# An antibody Fv against a Myceligenerans phosphopantetheine binding protein

How does an antibody grip a surface where greasy side chains lie right beside charged ones? The site on this target, a phosphopantetheine binding protein from Myceligenerans, is mostly helical. It mixes nonpolar phenylalanine, leucine and valine with serines, acidic residues and an arginine, and any polar group that a binder buries needs a partner to replace the water it loses.

All structures and binding outcomes here come from computation, not measurement.

Target sequence, possibly one domain of the protein: MKAEKDERVDPGTMSAAIGETMGEVLGVAALGADEDFFARGGDSLRALEMVSRLGSHPAVPLARSSEAQSRLVESVFVDGTPAGLATVLTEFENH

Starting Fv: VH: QVQLVESGPGRVKPSQTLSLTCTVSGDSVSKLFVSWNWIRQPAGKELEWIGRIYSSERTDYNPSLKSRVTISVDRSKNEFSLTLNSVTAADTAVYFCGRAHLNIGLDYWGQGTLVTVSS VL: AIQMTQSPSTLSASVGDRVTITCRASQDIYKLLAWYQQKPGKAPKLLIYDASNLQSGVPTRFSGSGSGTEFTLTISSLQPDDFASYYCQQYRSGATFGRGTKVEIK

Here is the predicted structure of the unmutated complex.
């Protein structure tokens, strides 16, 4: 089965899904696009859990591969916001 | 389980290149979600992080050493290596290799190898 | 670069004492801090990661706390095996170690 709209991913939709996932892992409301995961009480283990959940999230298909997962975990220490991670995924796919 | 072993010459002359290899067993240098690190400690002094390499071969280096440092990986031998150019007596130290789960603290260390820079 | 200021440099203590070691970061590192123990002639051993999580196999008398810029390692009741040097390390950006605290018998 071919993925529908396979190269076009809406960054706003990804950012919202990432923020929801971050909130779920932290036990709080969804994080806004510029709210940092670690500033909201995240830690390295919860960051790994969050990225793992993104790998199976229907709104974040770009996070599915092991390479994308590794890149996200590297990036979350530097810029752990939903918008930041969405940008990382968009840039990863275009390379 | 996971074991890291440093190897290389114990003495290097000033202005030459220091080269060390870390042999990894019980784990793979190609493993995702880990980084392979070099750290040094001059006698009686603090630990200094040199740099790291990921399975993607991306590297991060200590800014104070960046102009002289290269870290590389040899996947076929399951090793990673340190090259430090233009050494001086200030580079005399015990050199450790280490594994971190991504950037989180170093959970496995080699036993260290002393490198002396002298004529 | 993120600087780590560790204090005290040396601490004299007796078996059974409560020991507290402090690290301060030059900028916010959230909880991205590790503590290590090092004995002479040996590699460091990871004690605590993410400021407060005890590494597997580390005795529960060790604990860590803090976030942001100020962090503390506590040994609740010092044992003979605990006379060693202790280092903090930030991992928000690269890695920077504190200068170390030597815990000596007194």
């Amino acid at each position: 089965m071919k993925a529908e709209k396979d190269e076009r991913v809406d960054p706003g939709t990804m950012s919202a899904a990432i923020g929801e996932t971050m909130g779920e892992v932290l036990g709080v409301a969804a994080l806004g696009a510029d709210e940092d995961f670690f500033a909201r009480g995240g830690d390295s283990l919860r960051a790994l859990e969050m990225v793992s959940r993104l790998g199976s999230h229907p709104a974040v298909p770009l996070a599915r591969s092991s390479e994308a997962q590794s890149r996200l975990v590297e990036s979350v220490f530097v810029d752990g916001t939903p918008a930041g991670l969405a940008t990382v995924l968009t840039e990863f796919e275009n390379h | 389980q996971v074991q890291l072993v440093e190897s290389g010459p114990g003495r290097v002359k000033p202005s030459q290149t220091l080269s060390l290899t870390c042999t990894v067993s019980g784990d793979s240098v190609s493993k995702l979600f880990v980084s392979w690190n070099w750290i040094r400690q001059p006698a009686g002094k603090e630990l200094e992080w040199i740099g790291r390499i990921y399975s993607s071969e991306r590297t991060d280096y200590n800014p104070s050493l960046k102009s002289r440092v290269t870290i590389s990986v040899d996947r076929s031998k399951n090793e990673f290596s340190l090259t430090l150019n233009s050494v001086t007596a200030a580079d005399t130290a015990v050199y450790f290799c280490g594994r971190a789960h991504l950037n989180i603290g170093l959970d496995y260390w080699g036993q260290g190898t002393l490198v002396t820079v002298s004529s | 670069a993120i600087q780590m200021t560790q204090s005290p440099s040396t601490l004299s203590a007796s078996v059974g004492d409560r020991v507290t070691i402090t690290c301060r970061a030059s900028q916010d590192i959230y909880k991205l801090l590790a503590w290590y123990q090092q004995k002479p002639g040996k590699a460091p051993k990871l004690l605590i990661y993410d400021a407060s999580n005890l590494q597997s196999g580390v005795p529960t008398r060790f604990s860590g706390s803090g976030s942001g810029t100020e962090f503390t390692l506590t040994i609740s009741s010092l044992q003979p095996d605990d006379f060693a040097s202790y280092y903090c390390q930030q991992y928000r950006s690269g890695a920077t170690f504190g200068r170390g605290t030597k815990v000596e018998i007194k």

Numbering is sequential along each chain and follows no antibody scheme. Each round is compared with the reference, the best design so far, which is initially the starting Fv.

## Round 1: light Y30R

Light Y30, in CDR-L1, rests against target F38 and A39. Swapping it for arginine is predicted to destabilize the complex greatly. The variant has no reliable pose from which to read contacts, but a flexible, charged chain is probably a poor substitute for a ring on this nonpolar patch.

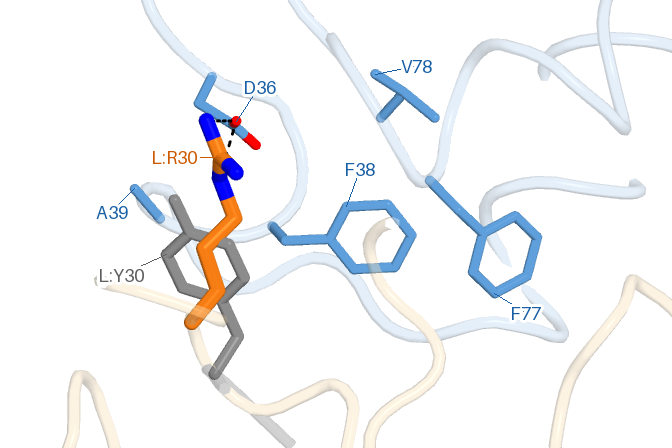
Light Y30R near target F38 and A39, with the old side chain gray, the new one orange and target residues blue. Only one of the repeated predictions is pictured each time, with dashes for its possible hydrogen bonds; a bond that most other predictions lack is treated as absent in the text.

## Round 2: light Y30F

This swap keeps the ring that meets target F38 and A39 and removes only its hydroxyl. It comes out behind in the prediction, though by less than arginine. With no dependable pose, we can only infer that the ring provides part of the benefit and the hydroxyl adds something.

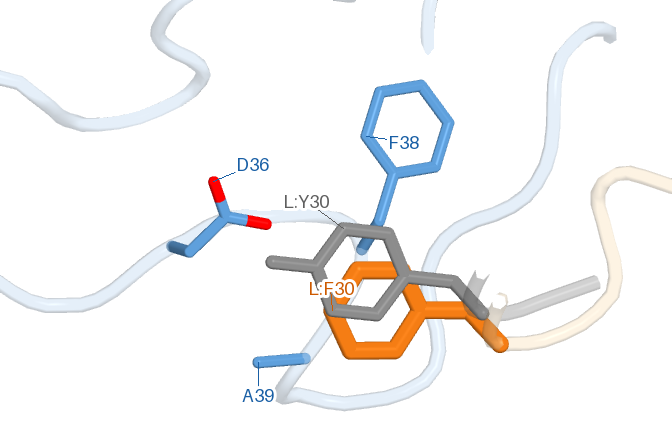
Light Y30F beside target D36, F38 and A39.

## Round 3: heavy I104T

Heavy I104, in CDR-H3, lies against target S44. Threonine, also branched but smaller and polar, is predicted to destabilize the complex. Its placement is uncertain, but the result suggests that nonpolar bulk is useful here even beside a serine.

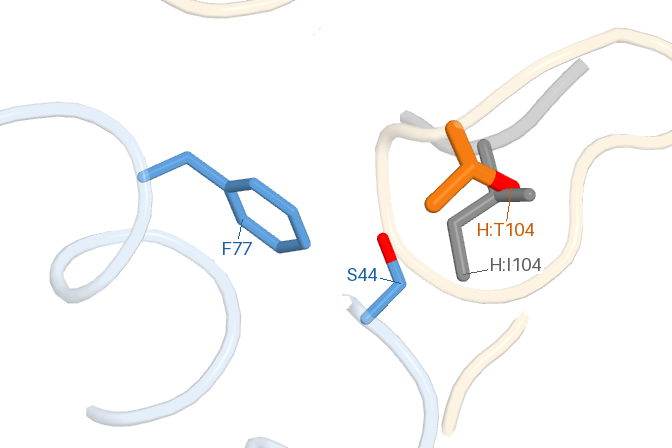
Heavy I104T with target S44 and F77.

## Round 4: light D50S

Light D50, in CDR-L2, sits against target S44 and hydrogen-bonds to both its side chain and backbone, while lying near the like charge of target D43. Serine comes out far behind in the prediction. No trustworthy pose emerges. The aspartate's hydrogen bonds probably outweigh the repulsion, and serine may be too short to reproduce them.

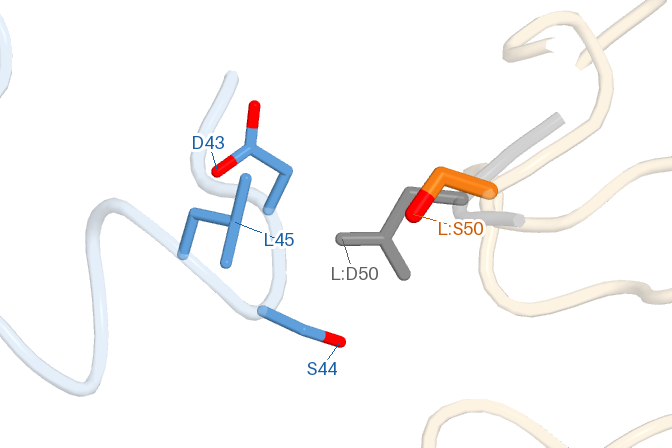
Light D50S with target D43, S44 and L45.

## Round 5: light L32Q

Light L32, in CDR-L1, touches target F38 and F77. The prediction puts glutamine far behind the reference. The variant cannot be placed with confidence, but an amide between these rings would likely shed water without finding good hydrogen-bond partners.

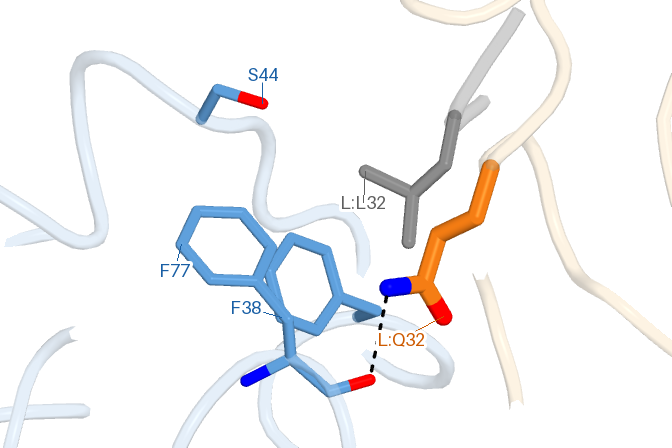
Light L32Q near target F38, S44 and F77.

## Round 6: light D50G

Glycine removes the light D50 side chain altogether, including the carboxylate that bonds to target S44 near D43. A large destabilization is predicted, again without a reliable pose. Together with serine, this suggests that relieving the charge repulsion cannot pay for the lost hydrogen bonds.

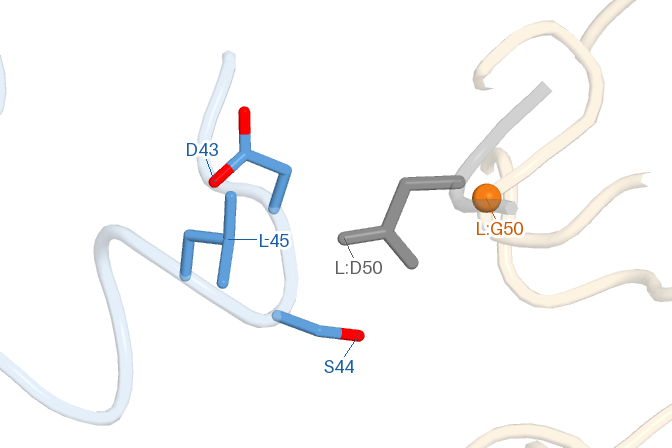
Light D50G beside target D43, S44 and L45.

## Round 7: heavy L102D/light Y49F

Heavy L102, in CDR-H3, contacts target L48, V73 and F77, while light Y49, a framework residue, only grazes target L45. The pair of swaps comes out far behind in the prediction, and its pose is unresolved. A carboxylate among nonpolar side chains is the likelier cause, although the two effects cannot be separated.

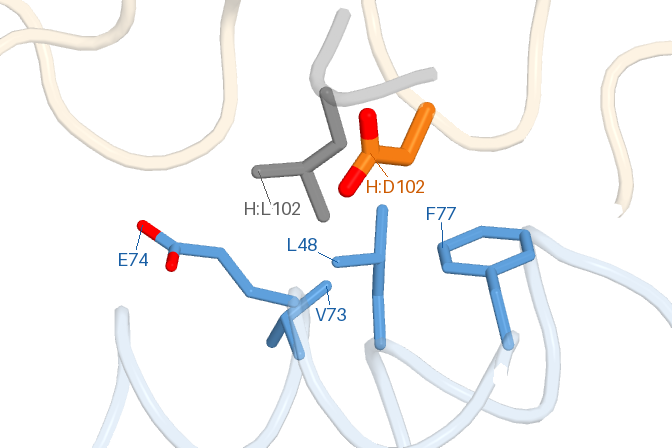
Heavy L102D, overlaid on the earlier design's pose, with target L48, V73, E74 and F77.

## Round 8: heavy L32Q/S56K

Heavy L32, in CDR-H1, leans on target S66, and heavy S56, in CDR-H2, just brushes target E74. Together the swaps are predicted to destabilize the complex severely. Lysine near glutamate sounds attractive, but there is no credible pose to show a salt bridge, and either swap could be responsible.

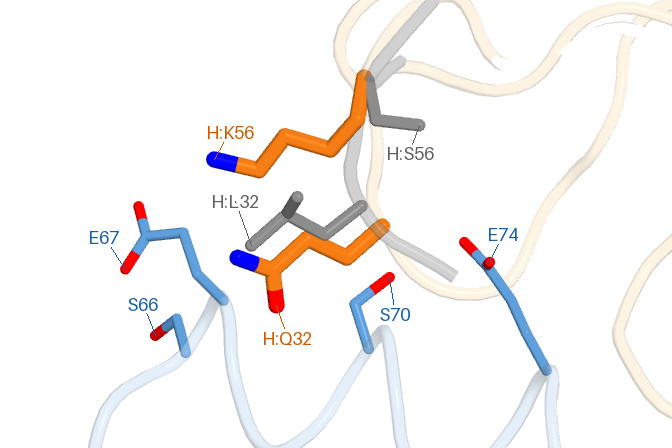
Heavy L32Q/S56K, overlaid on the earlier design's pose, near target S66, E67, S70 and E74.

## Round 9: heavy L32T/L102W

Threonine replaces the heavy-chain leucine at target S66, and tryptophan replaces the one at target L48, V73 and F77. This design falls behind in the prediction. Its geometry is uncertain: the large indole may crowd the site, threonine may give up packing, or both.

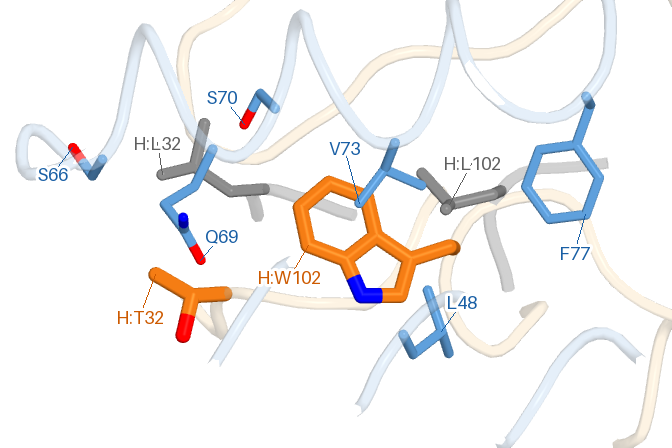
Heavy L32T/L102W with target L48, S66, S70, V73 and F77.

## Round 10: light Y30K

Lysine takes the place of the light Y30 ring on target F38 and A39. In the prediction it comes out far behind, with no well-defined pose. Both cations fare worse than phenylalanine, so this patch seems to prefer an aromatic face to a positive charge.

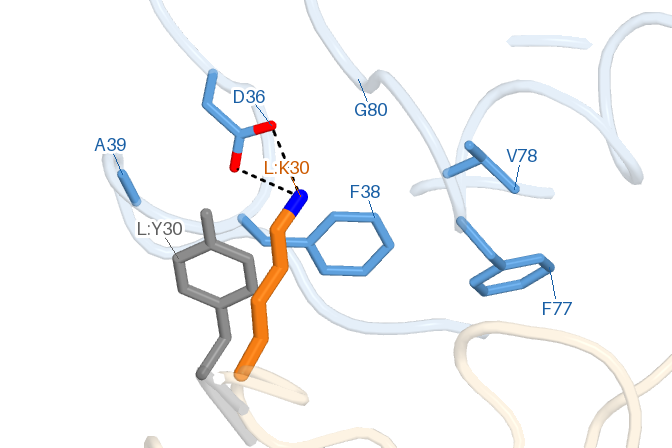
Light Y30K near target D36, F38 and A39.

## Round 11: heavy L102M

Heavy L102, on target L48, V73 and F77, becomes methionine, which is similar in size but unbranched. The swap is predicted to stabilize the complex, and this design becomes the reference. Heavy M102 holds steady contact only with target V73, while heavy F33 gains a backbone hydrogen bond to target S70. The flexible side chain may let neighboring loops settle better.

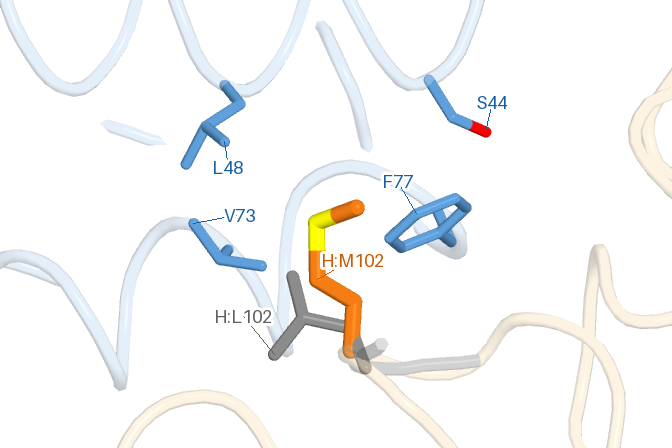
Heavy L102M among target L48, V73 and F77.

## Round 12: heavy H101F

Heavy H101, in CDR-H3, has no persistent contact with the target. Phenylalanine comes out far ahead in the prediction and joins heavy M102 in the reference. The new ring lies against target L48, so the likely gain is nonpolar surface buried by a previously idle position.

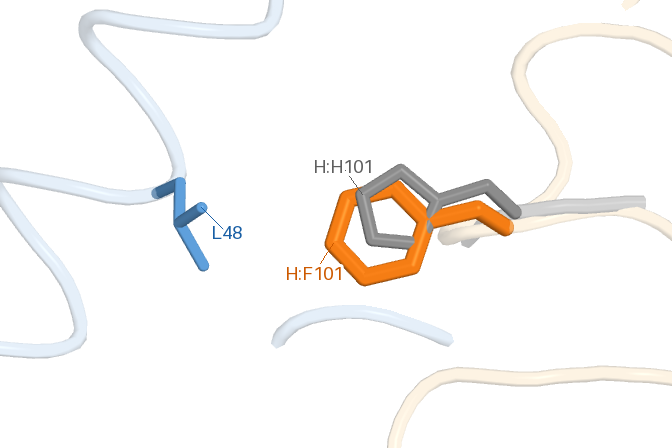
Heavy H101F beside target L48.

## Round 13: heavy Y54F

Heavy Y54, in CDR-H2, packs against target E74. Removing its hydroxyl is predicted to destabilize the complex greatly. The ring still meets target E74, but heavy I104 loses a contact with target F77 that it has in the reference. The hydroxyl may suit these polar surroundings, though the contacts do not explain so large an effect.

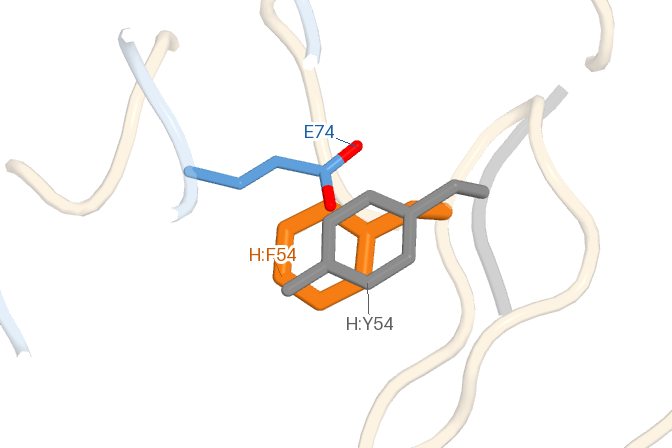
Heavy Y54F beside target E74.

## Round 14: heavy M102F

In the current reference, heavy M102 touches target L48 as well as V73. Phenylalanine here comes out far behind in the prediction. It reaches the same residues, but heavy F33 loses contact with target V73, suggesting that the rigid ring disturbs neighboring packing.

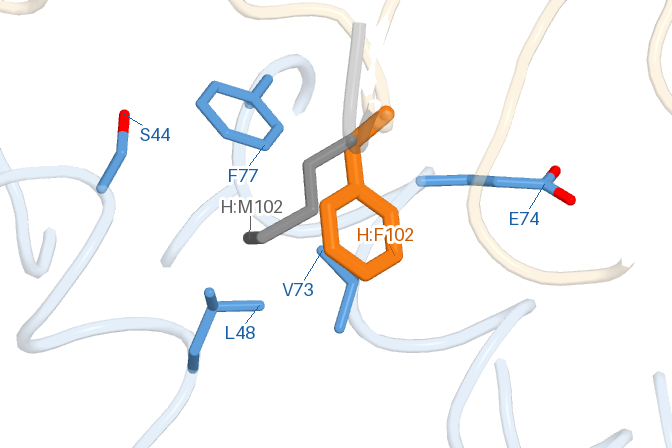
Heavy M102F near target L48, V73 and F77.

## Round 15: heavy M102I

Isoleucine puts a branched side chain where heavy M102 meets target L48 and V73. The swap is predicted to destabilize the complex, though less than phenylalanine. Heavy I102 keeps those contacts and adds target F77, so touching more residues does not guarantee improvement. As with leucine, branching may make the fit less comfortable.

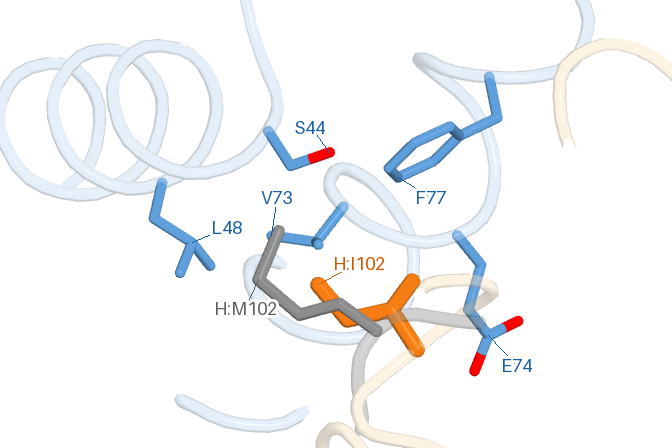
Heavy M102I among target L48, V73 and F77.

## Round 16: light Y49V/R92K

Light Y49 now has no lasting target contact, and light R92, in CDR-L3, forms a backbone-to-backbone hydrogen bond with target V78. The pair comes out ahead in the prediction, and both swaps enter the reference. Light V49 makes no steady contact either, and light K92 keeps the backbone bond. The contacts leave the gain unexplained, and neither swap can be credited alone.

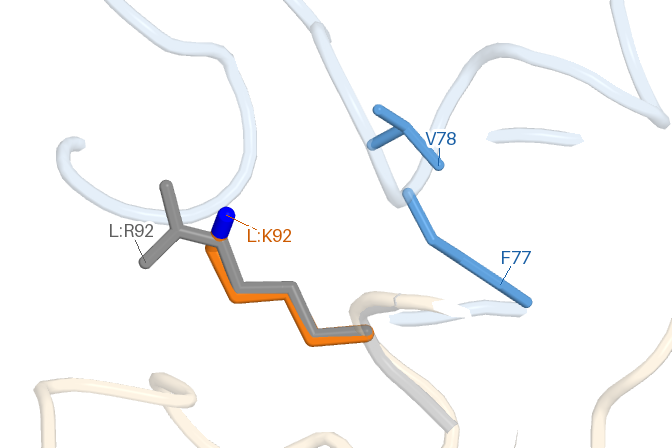
Light R92K near target F77 and V78.

## Round 17: heavy M102F

Phenylalanine again replaces heavy M102 at target L48 and V73, this time alongside light V49 and K92. The predicted destabilization is once more large. The ring keeps both contacts, and light D50 gains packing with target D43 and a hydrogen bond to the backbone of target L45. However, light Y30 loses the contact it has with target D36 in the reference, and light K92 loses its bond to target V78. The ring may shift how the whole Fv sits.

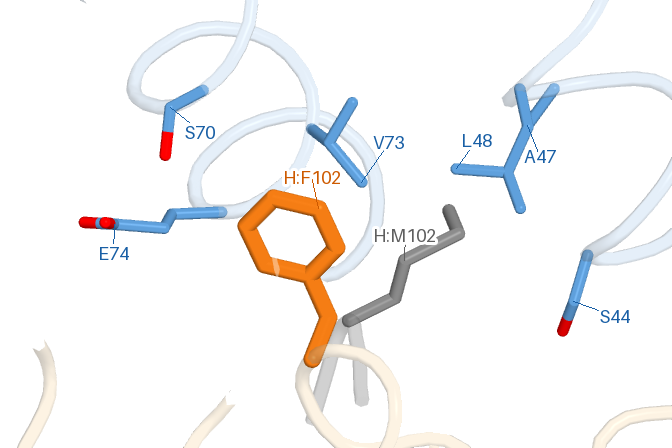
Heavy M102F near target L48, S70, V73 and E74.

## The resulting design

The best design is the reference from round 16, carrying heavy H101F/L102M and light Y49V/R92K. It comes out far ahead of the starting Fv in the prediction, and its interface is modelled with confidence.

Final Fv: VH: QVQLVESGPGRVKPSQTLSLTCTVSGDSVSKLFVSWNWIRQPAGKELEWIGRIYSSERTDYNPSLKSRVTISVDRSKNEFSLTLNSVTAADTAVYFCGRAFMNIGLDYWGQGTLVTVSS VL: AIQMTQSPSTLSASVGDRVTITCRASQDIYKLLAWYQQKPGKAPKLLIVDASNLQSGVPTRFSGSGSGTEFTLTISSLQPDDFASYYCQQYKSGATFGRGTKVEIK

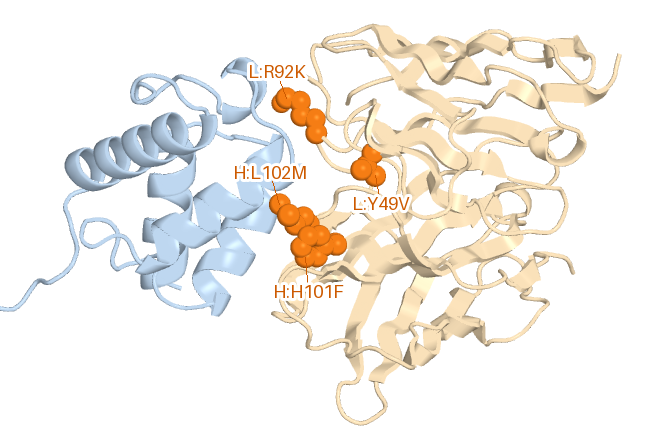
The final complex, with the target pale blue, the binder pale orange and side chains that differ from the start as orange spheres.

## What this target wants from a binder

The predictions favor well-fitted nonpolar side chains over the target's greasy residues. In CDR-H3, that means phenylalanine at heavy 101 on target L48, flexible methionine at heavy 102 on target L48 and V73, and isoleucine at heavy 104 on target S44 and F77. The light chain continues this cover with L32 on target F38 and F77, and Y30 on target D36, F38 and A39.

At the polar parts of the site, the predictions favor aspartate at light 50, hydrogen-bonded to target S44 despite nearby D43, and tyrosine at heavy 54 against target E74. The modelled interface also uses heavy F33 along target Q69, S70 and V73, the heavy R58 salt bridge to target E74, and light Y91 on target F77, though none of these was varied. Heavy L32, on target S66 and S70, and light K92, bonded through its backbone to target V78, were changed only in pairs, so their needs are less certain.

The predictions argue against positive charge at light 30, polar replacements at light 32 or heavy 104, and trimming light D50. They also disfavor removing the hydroxyl from light Y30 or heavy Y54, and placing a rigid ring or branched chain at heavy 102, where shape appears to matter more than extra contact.